Edits to a minibinder against a Cellvibrionales protein

The target was a polymerase nucleotidyl transferase domain-containing protein from Cellvibrionales.

Target sequence: MWAIVLKYRHHLNIEKGNRMASGDRKDKLTYPPLFEAGFTHVSEADIERVFVGVAESSRRKMLASQLRLFIQKLRSLGVKGELWIDGSFSTKNLEPMDIDLLLVIPRIVLSAMTEENLKELDELTGNRELTRARWSCDLYVIESSNIARRKYYEDFFSQNPDKDNRKGIPVIKL

Starting minibinder: MSIEKILEYIEESLKKIEKYVRRLERNSDDDDSDDREEIIEAIIIAISTTINLIKLLLKKIEDREERRRRRRRRR

Folding the sequences together gives this model.
């Protein structure tokens, strides 16, 4: 088990260095952001109120419910950390296709997860087409002590097409 | 990703729909509107998931056929 856990840690997609392309962001951010600049903590209980609110969008209501189910799935794997939410779901877009997520996970949490659960997490972030189909979520993962990658994603998620104001980043603690 | 695994997830999602519909029929004896709303929401999610998985399946079948056409052109 221990040698297998070390092997999977070295093969996790978080170690490959994949990054979101900035060109794709402009297409996703044609609508006003939902949150003011900076990090806004959102409790799991408030997801529907915060992301659907007064908008009468069945698409957004379904995505909010799927996000809650995805969070339950992550918790069932022993995941703890911060879930940063980006993309059109974090804007006023009434018809987002999916939810863009960054999991910021401490190394101690990864070390405590079983081999089977680590493999499932790796599949969720590695097989993105399947994860989008099953959960409507597009999951990226970074280790929390990687300061350079945290700064990169903070800047990337803060981009706003209007240029004068940075977009806010909603965060859910797991 | 194998076509067979996508089919397994489609079957799982369809079985969830059947299960929740049966729960919805039974729950009329309990008269708990919050439970009914949760069940209906789960059905809607399972239907959406099934549709998305079918779209993914069709994409994978098309990709397999394109690879077969390329190999026939090579011999």
């Amino acid at each position: 088990m221990w040698a297998i856990v070390l092997k999977y840690r070295h093969h996790l997609n978080i170690e490959k260095g994949n990054r979101m392309a900035s060109g794709d962001r402009k297409d996703k951010l044609t609508y006003p952001p939902l949150f003011e600049a900076g990090f806004t903590h959102v409790s799991e209980a408030d997801i529907e109120r915060v992301f659907v609110g007064v908008a009468e969008s069945s698409r957004r209501k379904m995505l909010a419910s799927q996000l809650r189910l995805f969070i339950q799935k992550l918790r069932s794997l022993g995941v703890k950390g911060e879930l940063w939410i980006d993309g059109s779901f974090s804007t006023k877009n009434l018809e987002p296709m999916d939810i863009d997520l960054l999991l910021v996970i401490p190394r101690i949490v990864l070390s405590a997860m079983t081999e089977e659960n680590l493999k499932e997490l790796d599949e969720l972030t590695g097989n993105r087409e399947l994860t989008r189909a099953r959960w409507s979520c597009d999951l990226y993962v970074i280790e929390s002590s990687n300061i350079a990658r945290r700064k990169y994603y903070e800047d990337f998620f803060s981009q706003n097409p209007d240029k004068d104001n940075r977009k806010g980043i909603p965060v859910i603690k797991l | 990703m194998s076509i067979e695994k996508i089919l397994e997830y489609i079957e799982e999602s369809l079985k969830k729909i059947e299960k929740y519909v049966r729960r919805l029929e039974r729950n009329s004896d309990d008269d708990d509107s919050d439970d009914r709303e949760e069940i209906i929401e789960a059905i809607i999610i399972a239907i959406s998931t099934t549709i998305n998985l079918i779209k993914l399946l069709l994409k994978k079948i098309e990709d397999r056929e394109e690879r077969r056409r390329r190999r026939r052109r090579r011999r």

Nothing was tested experimentally: all structures and effects on binding were predicted by a model.

Mutant 1. The edits I44K and L56A were made in the starting design, the first template. Binder Ile44 had grazed target Met62, and Leu56 had rested against target Glu129 and Leu130. The mutant was predicted to bind far more weakly and was set aside. It could not be placed reliably on the target, so the contacts offered no explanation, though lost hydrophobic packing may have contributed.

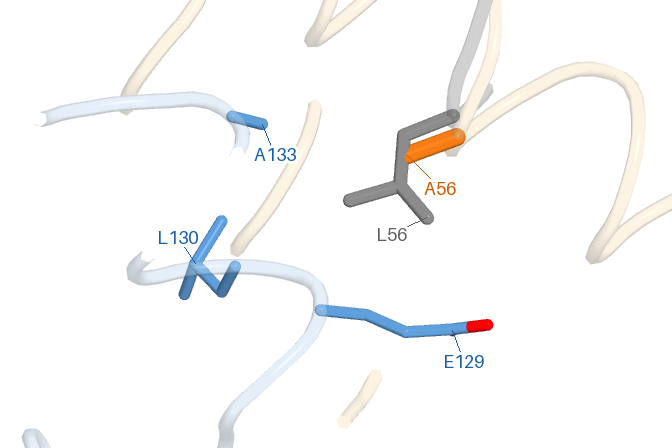
L56A beside target Glu129, Leu130 and Ala133, with the old side chain gray, the new one orange and target residues blue. Throughout, dashed lines are the polar contacts of just the one model drawn; the description keeps to bonds found in a majority of the models.

Mutant 2. L53I and K60M altered a binder leucine lying against target Ala133 and a lysine salt-bridged to target Glu129. Predicted affinity was lower, and the template stayed. Ile53 met target Arg134 instead, while Met60 found no lasting partner. Methionine cannot pair with a carboxylate, a plausible cost, although isoleucine's different branching may also have mattered.

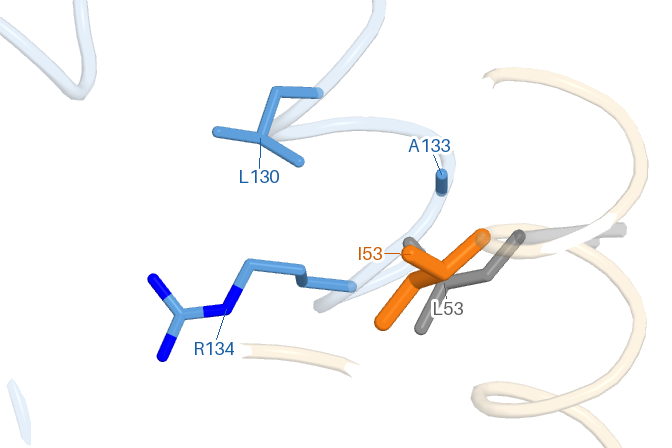
L53I with target Leu130, Ala133 and Arg134.

Mutant 3. Y9L and N52W replaced binder Tyr9, which had lain across target Leu130 and Arg134, and Asn52, which had touched target Ala133. This was a much poorer predicted binder and was dropped. No dependable binding geometry emerged. Tryptophan may have been too bulky, or leucine a poor substitute for the flat aromatic ring.

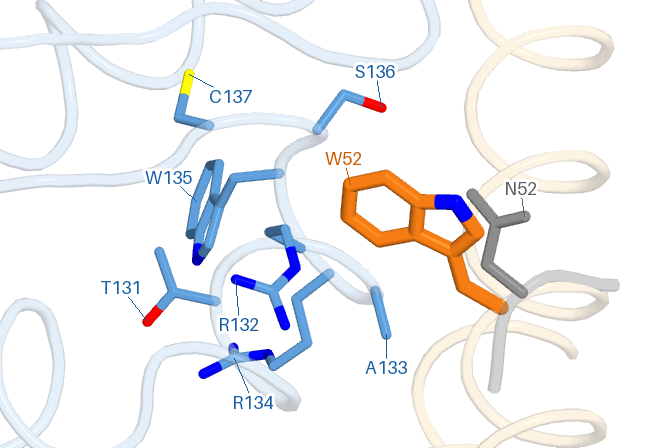
N52W overlaid on the template's pose, with target residues Thr131 through Cys137.

Mutant 4. M1E and I45L changed binder Met1, next to target Leu130, and Ile45, seated against target Ser65, Gln66 and Leu69. The mutant scored about level with the template, which was retained. Glu1 made no persistent contact, and Leu45 lay against target Met62 and Gln66. Binder Glu41 and Ser48 lost their contacts, while Lys5 reached target Leu130 and Glu12 paired with target Arg134, near the like-charged binder Lys16. Gains and losses may have cancelled.

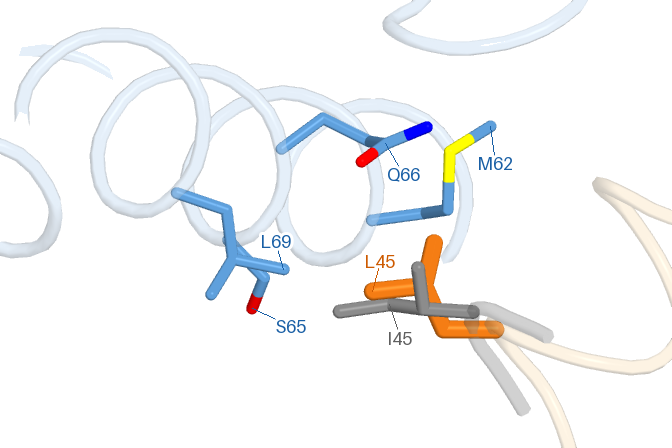
I45L among target Met62, Ser65, Gln66 and Leu69.

Mutant 5. E41L and T49V replaced binder Glu41, hydrogen-bonded to target Ser65, and Thr49, which had leaned on target Arg134. The pair was computed to be favorable, and this mutant became the template. Leu41 covered target Met62 and Ser65, and Val49 stayed against Arg134. Binder Tyr9 gained a hydrogen bond to Arg134, and Asn52 one to the backbone of target Ala133. Binder Ile45 traded Ser65 and Leu69 for Met62, which Ser48 left. Nonpolar side chains probably suited the methionine and the arginine's hydrocarbon stem, being easier to strip of water, but neither edit was tested alone.

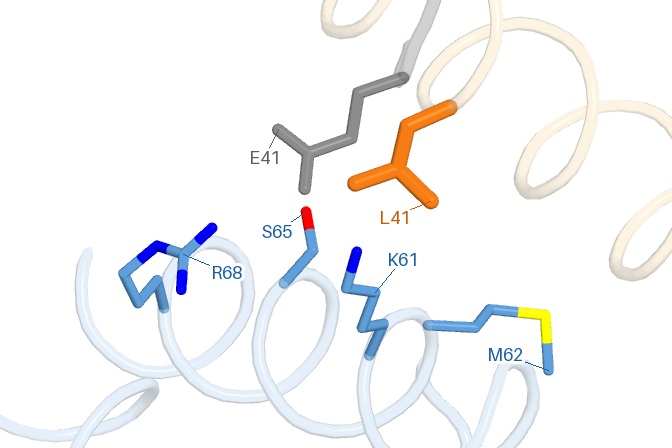
E41L with target Lys61, Met62, Ser65 and Arg68.

Mutant 6. M1I and Y9W came next. Binder Met1 had touched target Asn127 and Leu130, while Tyr9 had contacted Leu130 and hydrogen-bonded to target Arg134. Predicted affinity was far lower, so the template stood. Ile1 kept Leu130, and Trp9 lay against Leu130 and Arg134 without the hydrogen bond. Losing tyrosine's hydroxyl may have hurt, but such modest contact changes hardly explained so large a drop.

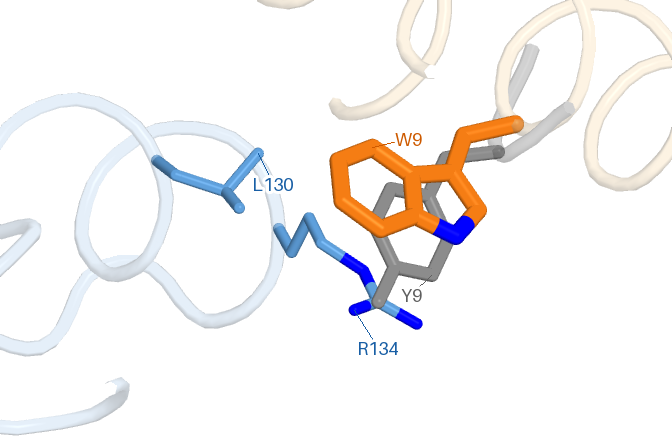
Y9W beside target Leu130 and Arg134.

Mutant 7. V49A and K60L changed the binder valine against target Arg134 and the lysine paired with target Glu129. The mutant scored below the template and was not kept. Ala49 still reached Arg134, but Leu60 had no stable contact, and the hydrogen bonds from binder Tyr9 and Asn52 disappeared. Binder Glu37 paired with target Lys61, and Ile45 regained target Ser65 and Leu69. As in mutant 2, removing the charge at position 60 was a likely cost, perhaps compounded by alanine's smaller surface.

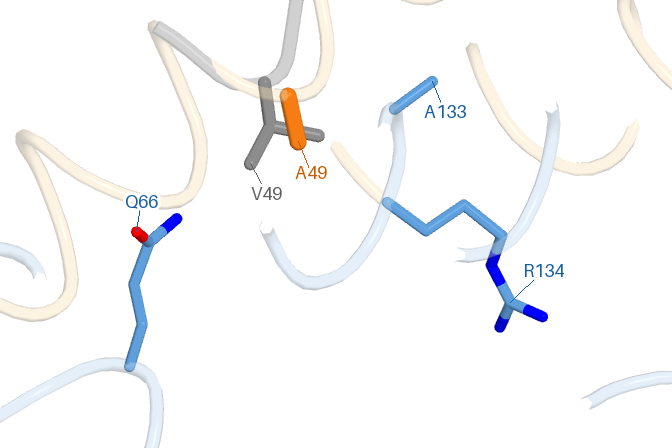
V49A with target Gln66, Ala133 and Arg134.

Mutant 8. M1S and Y20H replaced binder Met1, beside target Asn127 and Leu130, and Tyr20, which had no regular partner on the target. The mutant was predicted to bind more tightly and became the template. Neither new residue held a target contact, although binder Glu37 formed a salt bridge with target Lys61. That bridge may have helped, but the contacts did not clearly account for the gain.

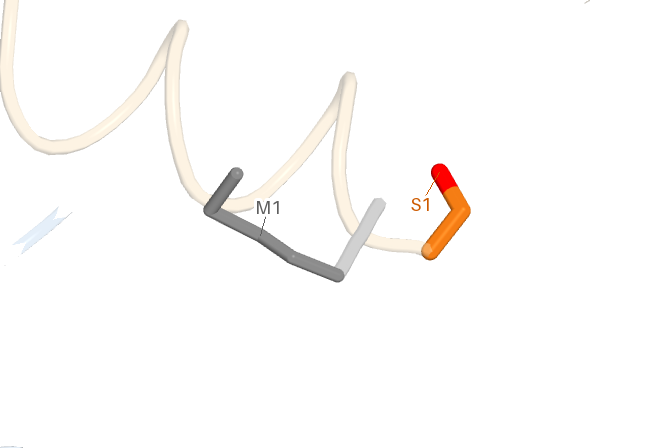
M1S with the earlier binder overlaid on the new pose and no target residue near enough to draw.

Mutant 9. N52T and L53I altered neighboring binder residues that had both touched target Ala133, Asn52 also hydrogen-bonding to its backbone. The edits were computed to be strongly unfavorable and were discarded. The model found no trustworthy placement. Both new side chains branch close to the backbone and may have fitted this spot badly, and threonine lacks the reach of asparagine's amide.

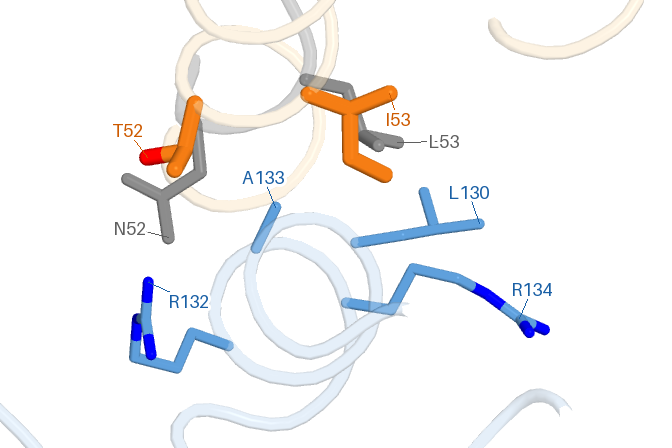
N52T and L53I overlaid on the template's pose, with target Leu130, Arg132, Ala133 and Arg134.

Mutant 10. I39T and I45V changed binder Ile39, outside the interface, and Ile45, lying against target Met62 and Gln66. Predicted affinity was essentially unchanged, and the template remained. Thr39 stayed out of contact, and Val45 kept the same partners, though binder Asn52 lost its hydrogen bond. Valine apparently supplied enough nonpolar surface.

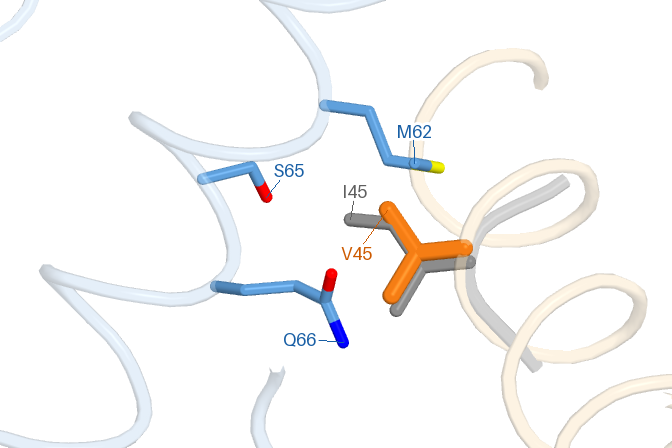
I45V with target Met62, Ser65 and Gln66.

Mutant 11. I44A and I45V shortened binder Ile44, at the fringe of target Met62, and Ile45, against Met62 and Gln66. The mutant scored on a par with the template and did not replace it. Ala44 settled against Met62, and Val45 kept its partners, while binder Glu37 lost its salt bridge and Asn52 its hydrogen bond. Position 44 seemed to need little bulk, and those polar links appeared dispensable here.

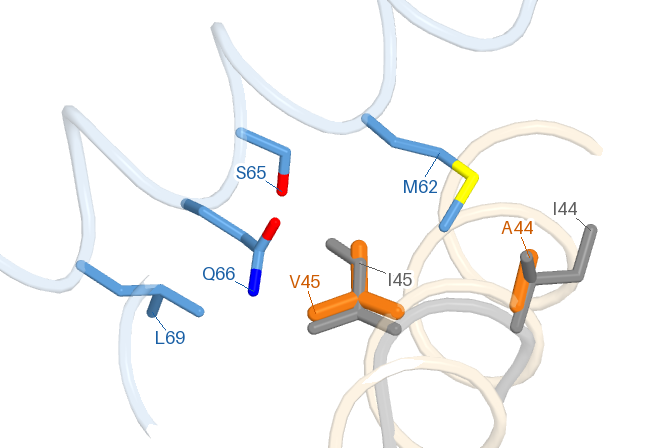
I44A and I45V with target Met62, Ser65, Gln66 and Leu69.

Mutant 12. D29N, in a binder loop clear of the target, accompanied I45V at the contact with target Met62 and Gln66. The mutant was predicted to bind about as tightly as the template, which stayed. Asn29 touched nothing on the target, Val45 preserved the packing, and binder Asn52 again lost its hydrogen bond. The loop's charge probably mattered little.

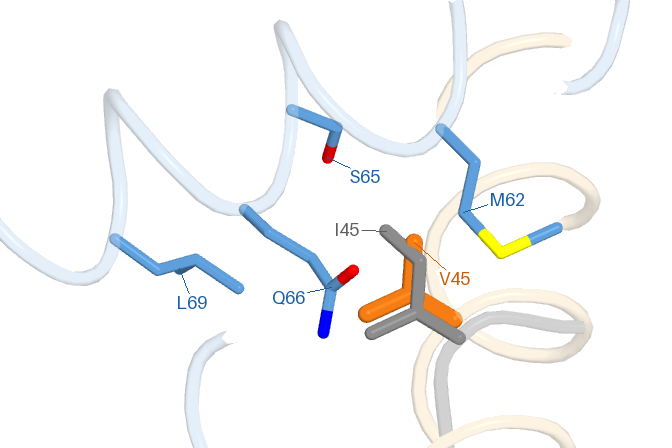
I45V beside target Met62, Ser65, Gln66 and Leu69.

Mutant 13. V49Q and K60R replaced binder Val49, resting on target Arg134, and Lys60, paired with target Glu129. This was a poorer predicted binder and was left behind. Gln49 hydrogen-bonded to the backbone of Arg134, and Arg60 kept the salt bridge, but binder Asn52 lost its hydrogen bond. A polar contact may have been a poor exchange for valine's packing, though arginine could have shared the blame.

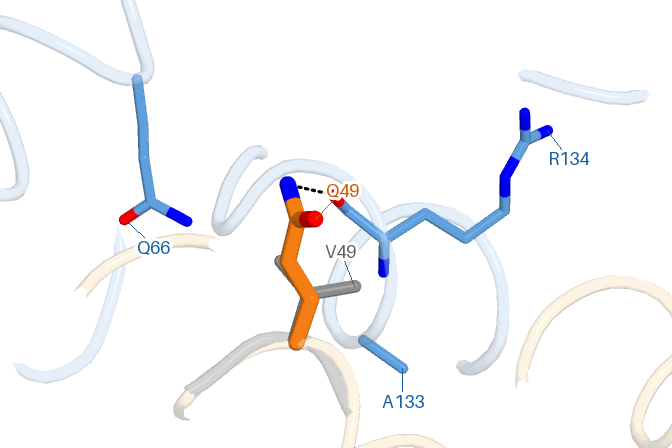
V49Q with target Gln66, Ala133 and Arg134.

Mutant 14. S2L and R69N changed binder residues with no sustained target contacts. The pair was computed to be roughly neutral and was not adopted. Leu2 merely brushed target Asn127, Asn69 remained out of contact, and the bridge from binder Glu37 to target Lys61 lapsed. These peripheral features seemed to carry little weight.

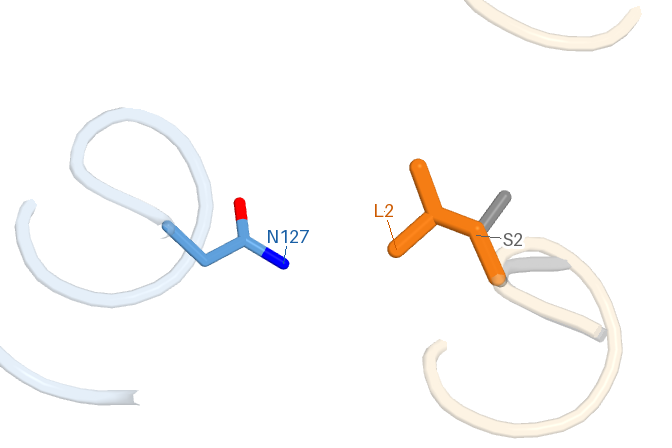
S2L near target Asn127.

Mutant 15. R22A and R23E removed positive charges from the binder's first helix, where neither arginine had engaged the target. Predicted affinity was about the same, and the template was kept. The new residues also stayed clear of the target, which probably explained why even a charge reversal was tolerated.

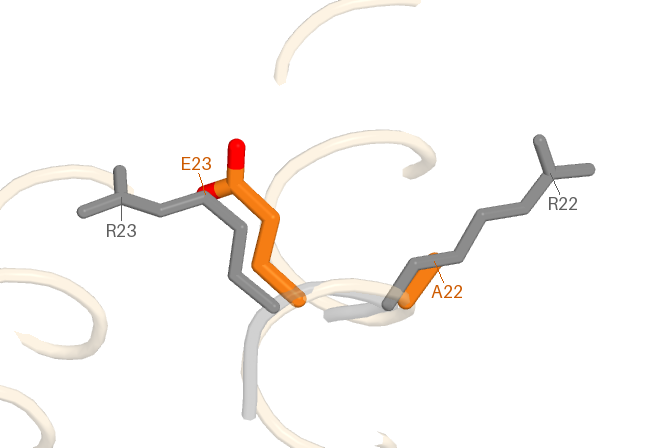
R22A and R23E, with no target residue near enough to draw.

Mutant 16. L56A and K60R altered binder Leu56, against target Glu129 and Leu130, and Lys60, salt-bridged to Glu129. The mutant was predicted to bind more weakly and was dropped. Ala56 lost contact, and Arg60 only skimmed target Asn127 and Glu129. The salt bridges from binder Lys59 and Glu37 also vanished. Since Arg60 had reached Glu129 properly in mutant 13, Leu56 may have helped hold this end of the helix in place.

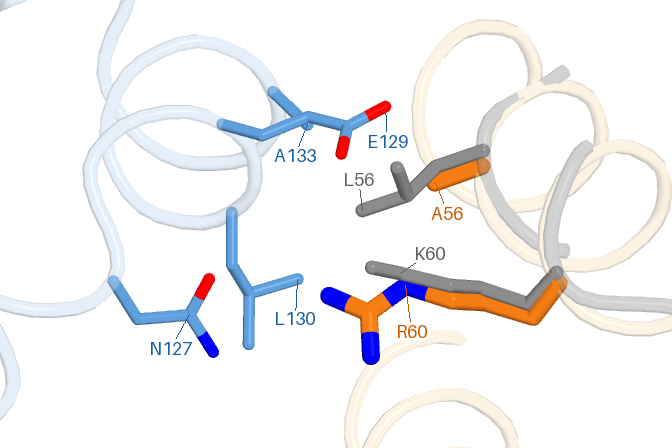
L56A and K60R with target Asn127, Glu129, Leu130 and Ala133.

Mutant 17. K5R and I45V changed binder Lys5, paired with target Glu123, and Ile45, against target Met62 and Gln66. The mutant scored level with the template, which was retained. Arg5 preserved the salt bridge and Val45 the packing, while binder Asn52 lost its hydrogen bond. Either positive side chain apparently suited Glu123.

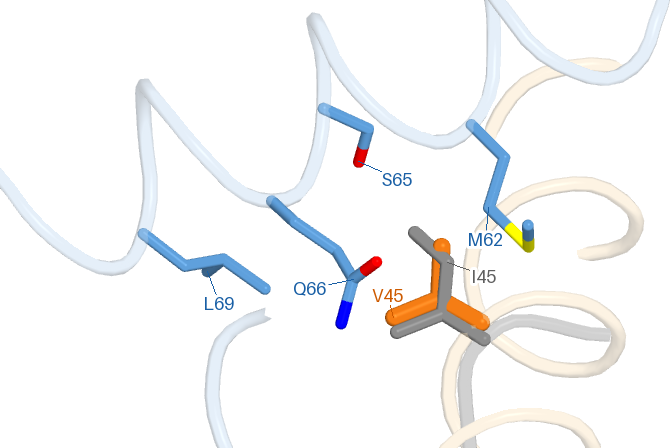
I45V among target Met62, Ser65, Gln66 and Leu69.

The best design was mutant 8, carrying M1S, Y20H, E41L and T49V. It was a better predicted binder than the starting design, with a confidently modelled interface.

Final minibinder: SSIEKILEYIEESLKKIEKHVRRLERNSDDDDSDDREEIILAIIIAISVTINLIKLLLKKIEDREERRRRRRRRR

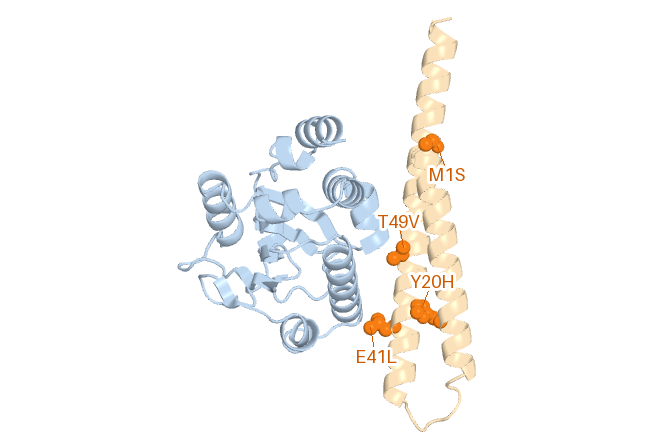
The final complex, with the target pale blue, the binder pale orange and side chains differing from the start as orange spheres.

The predictions favored a nonpolar face on the binder's second helix, edged with complementary charges, although paired edits left individual contributions uncertain. Binder Leu41 and a branched hydrophobic residue at position 45, isoleucine or valine, suited the patch around target Met62. Against target Glu129, Leu130, Ala133 and Arg134, the preferred binder residues were Tyr9, Val49, Asn52, Leu53 and Leu56. Binder Lys59 and Lys60 complemented Glu129, and lysine or arginine at position 5 served target Glu123. The Glu37 salt bridge and Asn52 hydrogen bond could lapse without a clear predicted penalty.

The predictions argued against shrinking binder Leu56, making position 60 nonpolar, or replacing Tyr9, Asn52 or Leu53 with the residues tried. Alanine or glutamine at position 49 and lysine at position 44 also appeared only in poorer predicted binders, whereas edits away from the interface were generally tolerated.